Nanobody mutations against a CheW-like domain from Desulfobacterales

The surface covered by this nanobody combined short strands, their neighbouring loops and a helix near the target's C-terminus. It was largely nonpolar, with a few charged side chains among leucines, prolines and aromatic rings. The target was a CheW-like domain-containing protein from Desulfobacterales. All structures and outcomes here were computed predictions, with nothing measured at the bench.

Target sequence: MKLFVFKSKDEFIGIESDYVHRIIDDSKVTQVPLTPEPYTGLLYHRGELFDVINMQLLLGYQADGSAEPNRIIILKWLDKKLAVIPDEITGMIWIDDEAESKNEYYHENHKIRLIRPDYIWKKLSELSYGPHKI

Starting nanobody: QVQLVESGGGLVQAGGSLRLSCTASGRTFGLYYMAWFRQAPGKEREFLATVRWSDGNTYYMDSVKGRFTISRDKGKNTVYLQMDSLKPEDTAVYYCTAGLTVLISDAYWGQGTQVTVSS

The predicted pose of the binder on its target:
């Protein structure tokens, strides 16, 4: 299995490379006020609008200013337009599936937490402020 | 399953005013927000203003702040964009959006209404 790996706070996070559409640099995110963390704003890229999420905040960490907002990972999952901001990109690695233990993998003595786009989507869908409660 | 119908676009001289409206119909229970975007020929789509449906709080991009006013009629599921002091650079197709969540990737979009500002 090929993972795209990035750092978020003290964790290494892996996303299956099939869910990574593009990594872009020097993009500007339009902030949208009145939205909850981890929602950061909007990215316009090649005629499409993407919802941009800070991965550190999605995972429940507090903001510490270490995130590099000039690097954005655009995801490819269903028809959803999602992008994430990592703290630091590590790179691509090959993982032996036999070592899998409930979405955790080890590579060169580092633990890598596997995160899938459906987990990201579920967390974001829960951010709709009891808006289903008007 | 939400349908948005925009109206109020047209041709206007610089310095003039227009009022756009957009009515949401269908499964509109639980609207989180409604918003306005625009797209000029050859340019990327631009976010302009939003209103949070529950409390009516508004936000404007700097490019339109002070000239444009977003408002809502909750009972009619309708959002308005009052556009004053129009400039030729405001010429664009204006799109209404609505969402049941904060996510633009789940937003519903109207067909757009053309606004043309002549000098």
């Amino acid at each position: 299995m090929k993972l795209f790996v990035f750092k978020s706070k003290d964790e290494f996070i892996g996303i299956e490379s099939d869910y990574v559409h593009r990594i872009i640099d020097d993009s500007k995110v339009t902030q949208v006020p009145l939205t909850p963390e981890p929602y950061t704003g909007l990215l316009y890229h090649r005629g499409e609008l993407f919802d941009v999420i800070n991965m550190q905040l999605l995972l429940g960490y507090q903001a510490d200013g270490s995130a590099e907002p000039n690097r954005i990972i655009i995801l490819k999952w269903l028809d959803k337009k999602l992008a994430v901001i990592p703290d630091e990109i590590t790179g691509m690695i090959w993982i032996d599936d036999e070592a899998e233990s409930k979405n955790e993998y080890y590579h060169e003595n580092h633990k890598i937490r596997l995160i899938r786009p459906d987990y990201i989507w579920k967390k974001l869908s829960e951010l709709s402020y009891g808006p289903h409660k008007i | 399953q939400v349908q948005l119908v925009e109206s109020g676009g047209g041709l206007v001289q610089a310095g003039g005013s227009l009022r756009l409206s957009c009515t949401a119909s269908g499964r509109t229970f639980g609207l989180y927000y409604m918003a306005w975007f625009r797209q000029a020929p050859g340019k990327e789509r631009e976010f302009l203003a939003t209103v949070r449906w529950s409390d009516g709080n508004t936000y404007y991009m700097d490019s339109v702040k002070g000239r444009f006013t977003i408002s809502r009629d909750k009972g009619k599921n309708t959002v308005y964009l009052q556009m004053d002091s129009l400039k030729p650079e405001d010429t664009a197709v204006y799109y209404c959006t609505a969402g049941l969540t904060v996510l633009i990737s789940d937003a519903y979009w109207g067909q757009g209404t053309q606004v043309t500002v002549s000098s």

Residues are numbered sequentially along each chain, without an antibody numbering scheme. Initially, the binder's CDR2 loop lay against target Pro33 and Leu34, while CDR3 covered target Tyr39, Leu42 and Leu124 and hydrogen-bonded to Asp51. Each variant made two mutations in the parent sequence, meaning the best design so far, so each outcome belonged to the pair.

Variant T58N/S105R behaved as a compromised binder in the prediction and had no reliable pose. Binder Thr58 had only grazed target Leu34, but Ser105 had hydrogen-bonded to target Asp51 through both backbone and side chain. Arginine, despite its complementary charge, may have been too long for that arrangement.

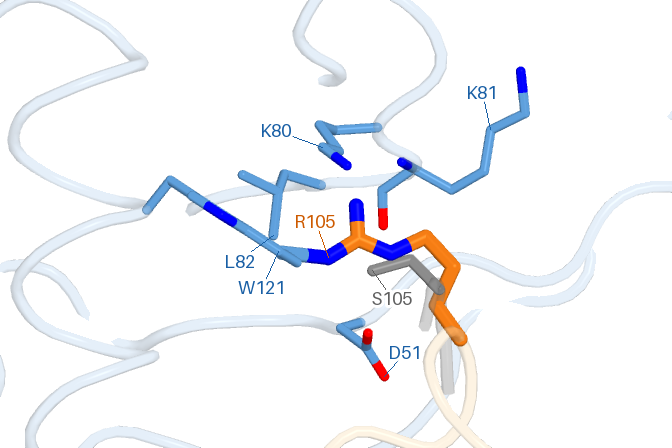
S105R near target Asp51, Lys80 and Lys81, with the old side chain gray, the new one orange and target residues blue. Each close-up shows one of several predicted models, with close polar atoms joined by dashes; the text goes by what most predictions agree on, which may be fewer bonds.

The model suggested that R52W/L103N left affinity lower than before. No pose could be trusted. Binder Arg52 had hydrogen-bonded to the backbone of target Leu34, and binder Leu103 had rested on target Tyr39, Asp51 and Leu124, a partly nonpolar patch that probably suited asparagine poorly.

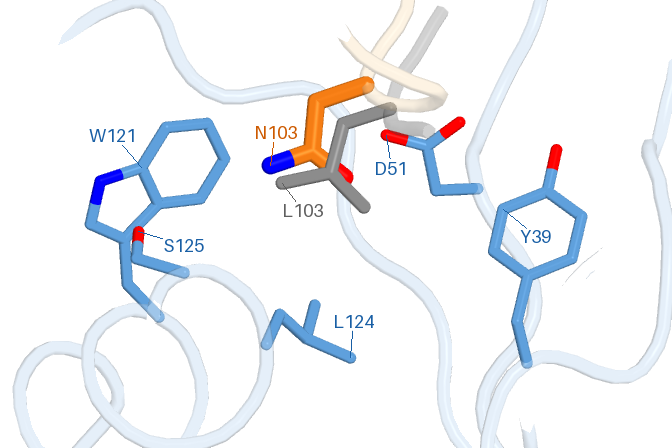
L103N beside target Tyr39, Asp51 and Leu124.

Y59T/I104F was a predicted improvement and became the parent sequence. Binder Thr59 still met target Pro33. Binder Phe104 kept the contact with target Leu42 and the backbone hydrogen bond to Asp51, but left Leu49. Binder Arg52 also lost its bond to target Leu34, so the contacts did not explain the gain.

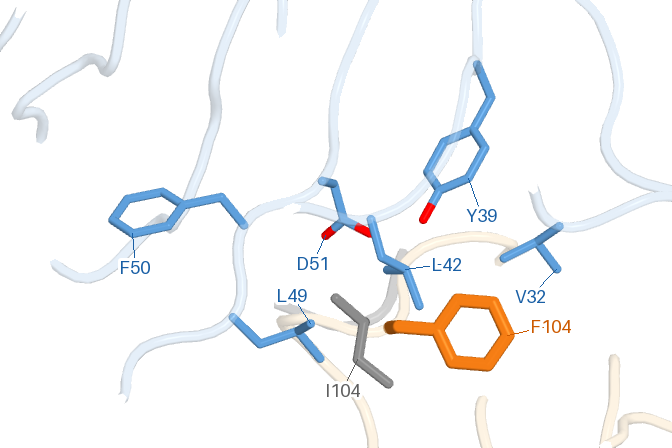
I104F among target Leu42, Leu49 and Asp51.

Variant L100D/A107W was modelled as a greatly improved binder and was carried forward. Binder Leu100 had only brushed the target, and Ala107 had made no lasting contact. Now Asp100 formed a backbone-to-backbone hydrogen bond with target Tyr129, and Trp107 packed against the same tyrosine. The pose shifted, exchanging some framework contacts and bringing binder Tyr33 onto target Tyr129 and Gly130. Engaging this C-terminal loop plausibly drove the gain.

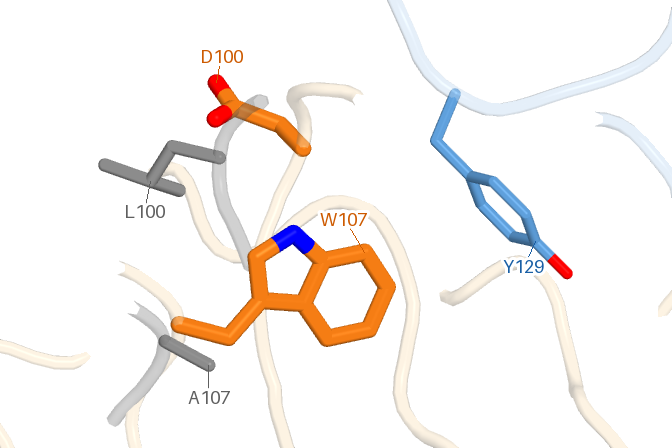
L100D and A107W with target Tyr129.

According to the model, F104V/S105N left affinity far lower than before. Binder Phe104 had by now spanned target Val32, Thr35, Tyr39, Leu42 and Tyr129, whereas valine's side chain reached only Leu42 and Leu49. Binder Asn105 kept the bonds to target Asp51 and added one to the Lys81 backbone, making the missing ring the likelier cause.

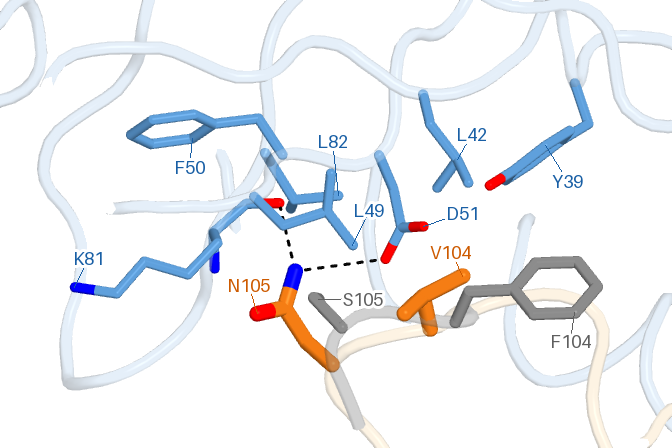
F104V and S105N near target Leu42, Asp51 and Lys81.

T101P/L103M was computed as a large regression from the parent sequence, with no dependable placement. Binder Thr101 had scarcely met the target, but proline could have distorted CDR3. Flexible methionine may also have fitted less snugly than binder Leu103 against target Trp121 and Leu124.

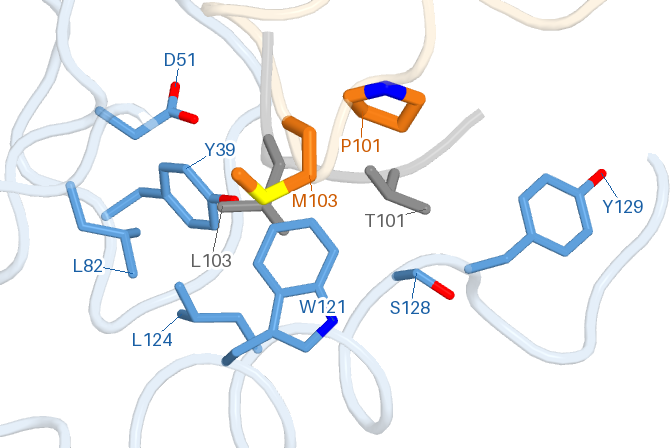
T101P and L103M near target Trp121, Leu124 and Tyr129.

Variant T101S/F104P was predicted to be a severely compromised binder, and its pose was uncertain. Serine was a mild change at a marginal contact. Proline removed both the ring of binder Phe104 and its backbone NH, the likely hydrogen-bond donor to target Asp51.

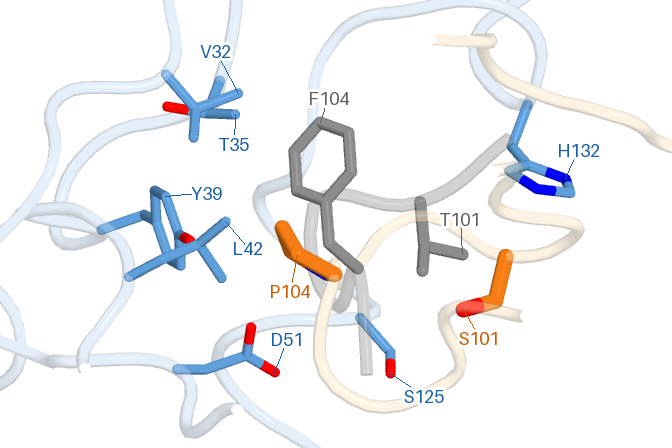
T101S and F104P near target Tyr39, Leu42 and Asp51.

The model suggested that V102I/S105T left affinity higher, and this variant became the parent sequence. Binder Ile102 stayed against target Pro36, Tyr39, Leu124 and Leu127, though its backbone bond to Leu127 was gone. Binder Thr105 kept the bonds to target Asp51 and the Lys81 contact while adding Leu49 and Phe50. An extra carbon at each position may have tightened the packing without sacrificing the hydroxyl.

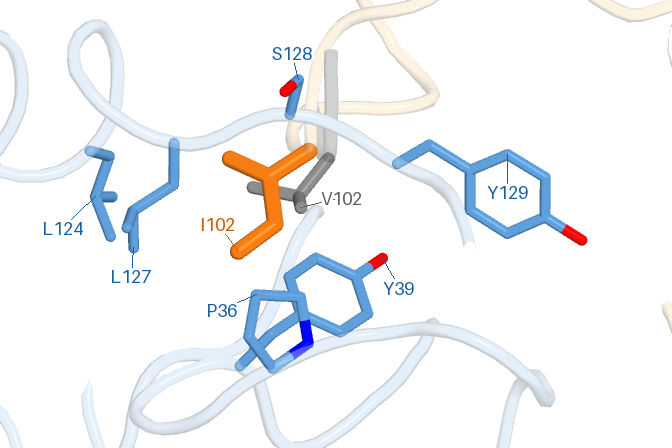
V102I among target Pro36, Tyr39, Leu124 and Leu127.

Y33M/D106L marked a steep predicted regression. In a shifted pose, binder residue 33 left target Tyr129 and Gly130 for Leu34. Binder Leu106 touched target Trp121 but could not form aspartate's salt bridge with Lys80. The new nonpolar contacts apparently did not repay those losses.

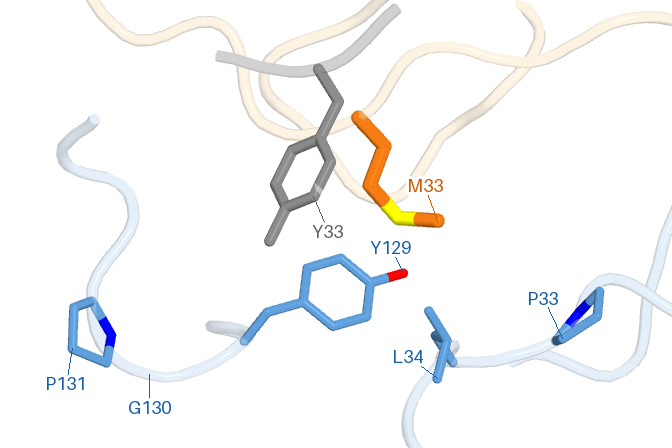
Y33M with target Leu34, Tyr129 and Gly130.

Variant F104Y/D106Y behaved as a much poorer binder in the model, which could not place it reliably. The charge that paired binder Asp106 with target Lys80 was gone, and tyrosine at 104 may have pushed a hydroxyl into the close packing around target Val32 and Tyr39.

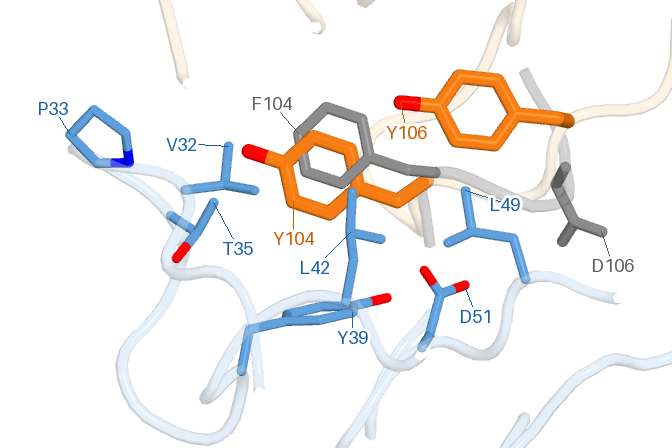
F104Y and D106Y near target Val32, Tyr39 and Asp51.

With T101M/L103Y, expected affinity fell far below the parent's, and no clear pose emerged. Binder Thr101 had been peripheral, whereas Leu103 had nestled against target Asp51, Leu82 and Leu124, where a tyrosine was perhaps too bulky.

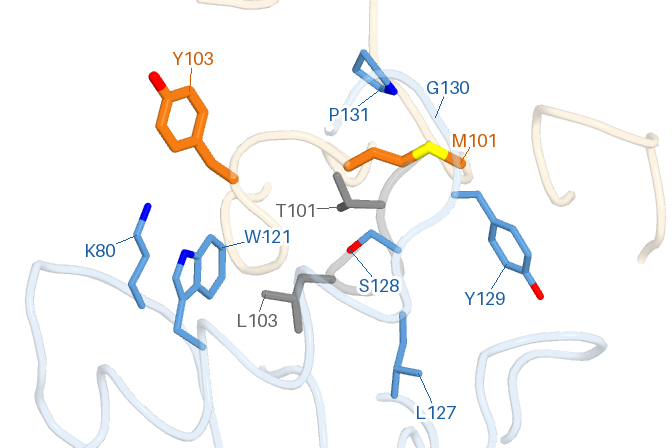
T101M and L103Y near target Trp121, Leu127 and Tyr129.

L103H/W107N was a major regression in the prediction, leaving the binding geometry unresolved. Polar side chains replaced binder Leu103, against target Leu82 and Leu124, and binder Trp107, against target Tyr129. Both patches probably lost hydrophobic cover.

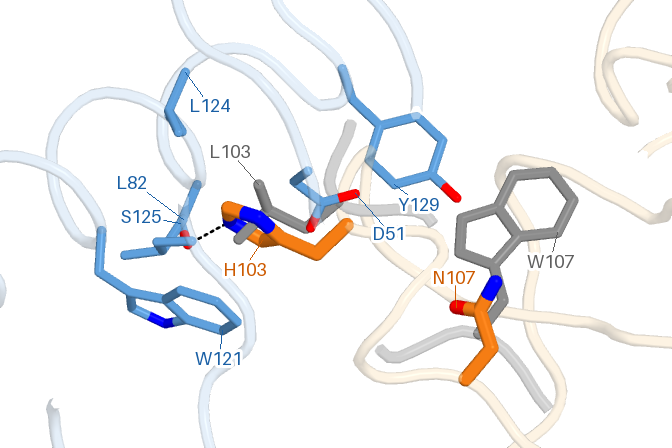
L103H and W107N near target Leu82, Leu124 and Tyr129.

Variant I102F/F104S was modelled as a heavily compromised binder without a settled pose. Serine could hardly replace the ring of binder Phe104 between target Val32, Tyr39 and Tyr129, and phenylalanine may have overfilled the site that binder Ile102 had occupied beside target Pro36.

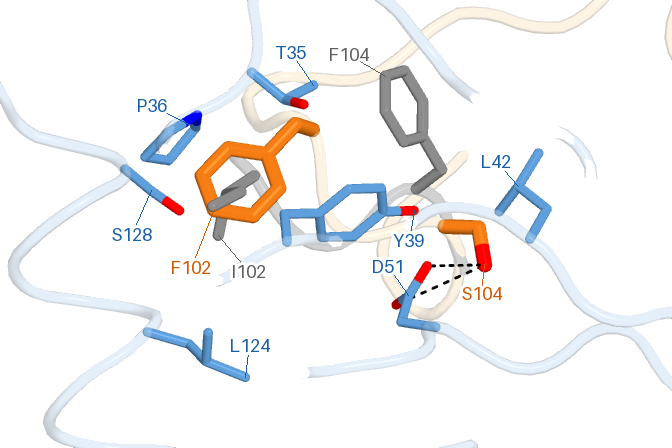
I102F and F104S near target Pro36, Tyr39 and Leu124.

The model suggested that T50I/I102F left affinity much lower. Binder Phe102 kept isoleucine's partners and added target Thr35 and Ser128, but the pose moved, and binder residues 33 and 50 both lost target Tyr129. More contact at one position seemingly came at the expense of the wider interface.

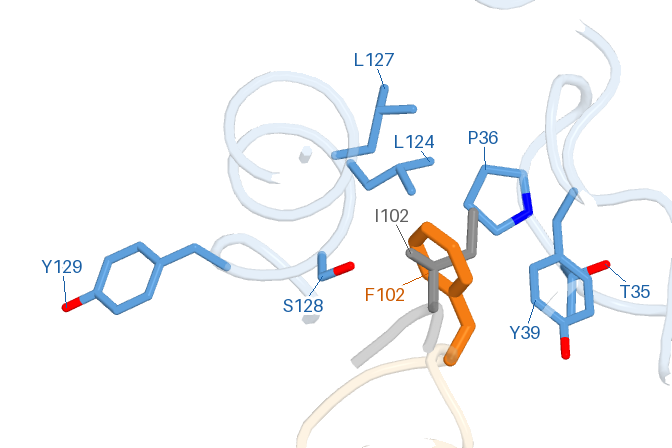
I102F among target Thr35, Pro36, Tyr39 and Ser128.

L103Y/T105H was a sharp computed regression, with no credible pose. Histidine removed the hydroxyl through which binder Thr105 had bonded to target Asp51, and tyrosine may again have been too large beside target Leu82 and Leu124.

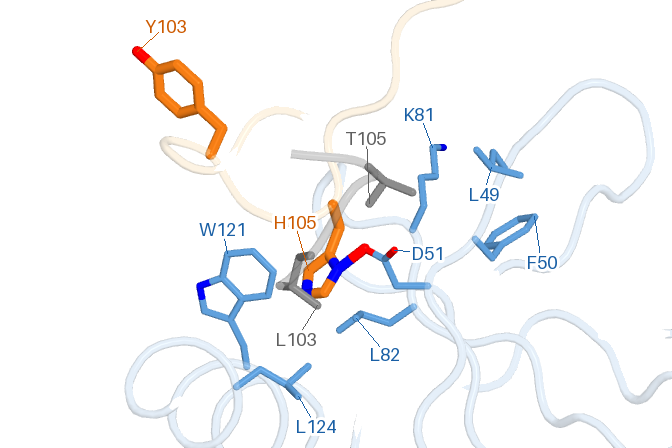
L103Y and T105H near target Asp51, Leu82 and Leu124.

Variant T101Y/I102F was predicted to bind far more weakly, and its placement was doubtful. Binder Thr101 had only skimmed target Leu127 to Tyr129, while binder Ile102 had packed beside them. Adjacent aromatic rings could have crowded that loop.

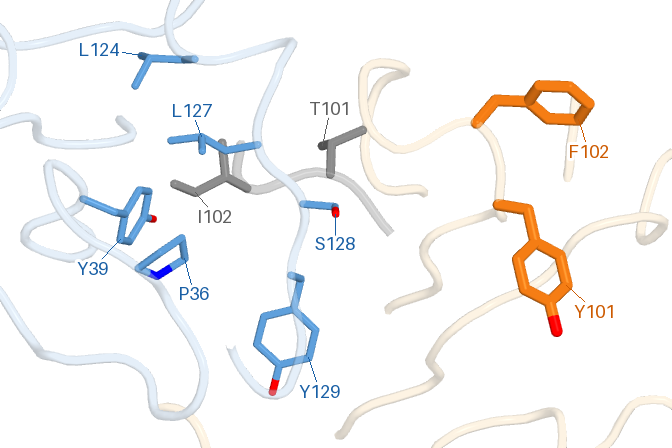
T101Y and I102F laid onto the earlier design's pose, near target Pro36, Leu127 and Tyr129.

In the model, D100W/D106W left affinity far lower than before. Binder residue 100 lost its backbone bond to target Tyr129 and found no stable partner. Binder residue 106 traded the salt bridge with target Lys80 for a glancing contact with Tyr129. The pose shifted, and framework contacts with target Thr30 and Tyr44 were lost too.

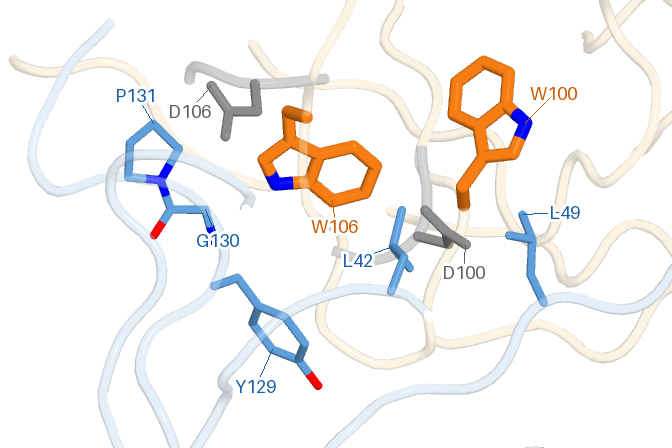
D100W and D106W near target Leu49 and Tyr129, with the old binder laid onto the new pose.

R52L/D100L was a large predicted regression and gave no trustworthy pose. Binder Arg52 had only grazed target Pro131. Binder Asp100 had bonded to target Tyr129 through its backbone, which leucine could also offer, so the contacts left the loss unexplained. Aspartate may have helped shape the loop.

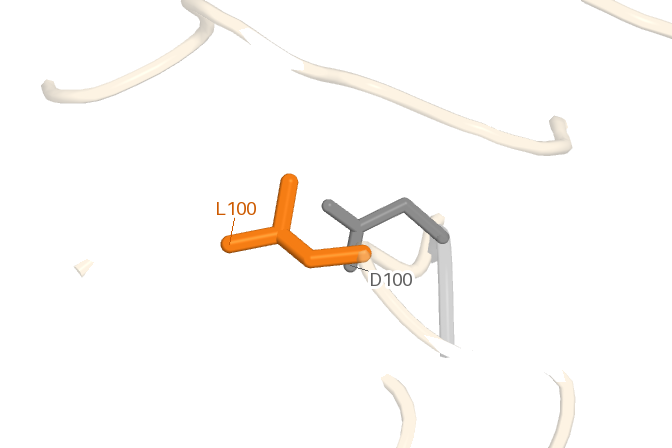
D100L, with no target residue close enough to be drawn.

The best design overall was the V102I/S105T variant, which also carried Y59T, I104F, L100D and A107W. It was predicted to bind far better than the starting nanobody, with a confidently modelled interface.

Final nanobody: QVQLVESGGGLVQAGGSLRLSCTASGRTFGLYYMAWFRQAPGKEREFLATVRWSDGNTTYMDSVKGRFTISRDKGKNTVYLQMDSLKPEDTAVYYCTAGDTILFTDWYWGQGTQVTVSS

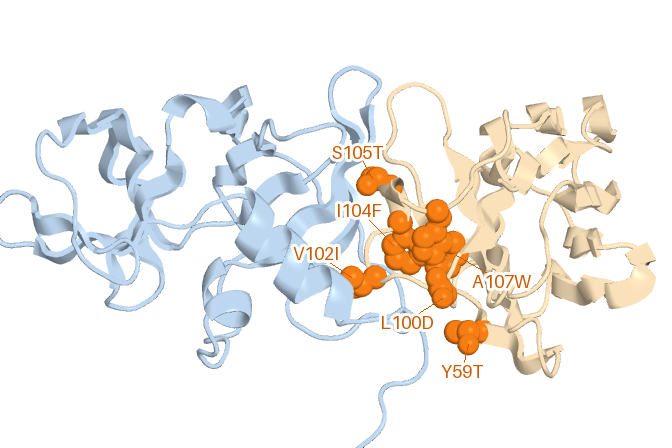
The final complex, with the target pale blue, the binder pale orange and side chains that differ from the start as orange spheres.

The predictions favored an interface carried by CDR3. Its core was isoleucine at binder position 102 against target Pro36, Tyr39 and Leu127, leucine at 103 against target Leu82 and Leu124, and phenylalanine at 104 reaching from target Val32 to Tyr129. Target Asp51 was best served by the binder backbone at 104 and 105 plus a small hydroxyl side chain, Thr105, while target Lys80 paired with binder Asp106. Binder Tyr33, Thr50, Asp100 and Trp107 gathered around target Tyr129, and the framework covered target Leu42, Tyr44 and Leu49.

Although no mutation was tested alone, the predictions argued against proline in this stretch of CDR3, an aromatic ring at 102, replacing Leu103 or Phe104, and larger side chains at 105. They also disfavored giving up either aspartate or the aromatic contacts around target Tyr129.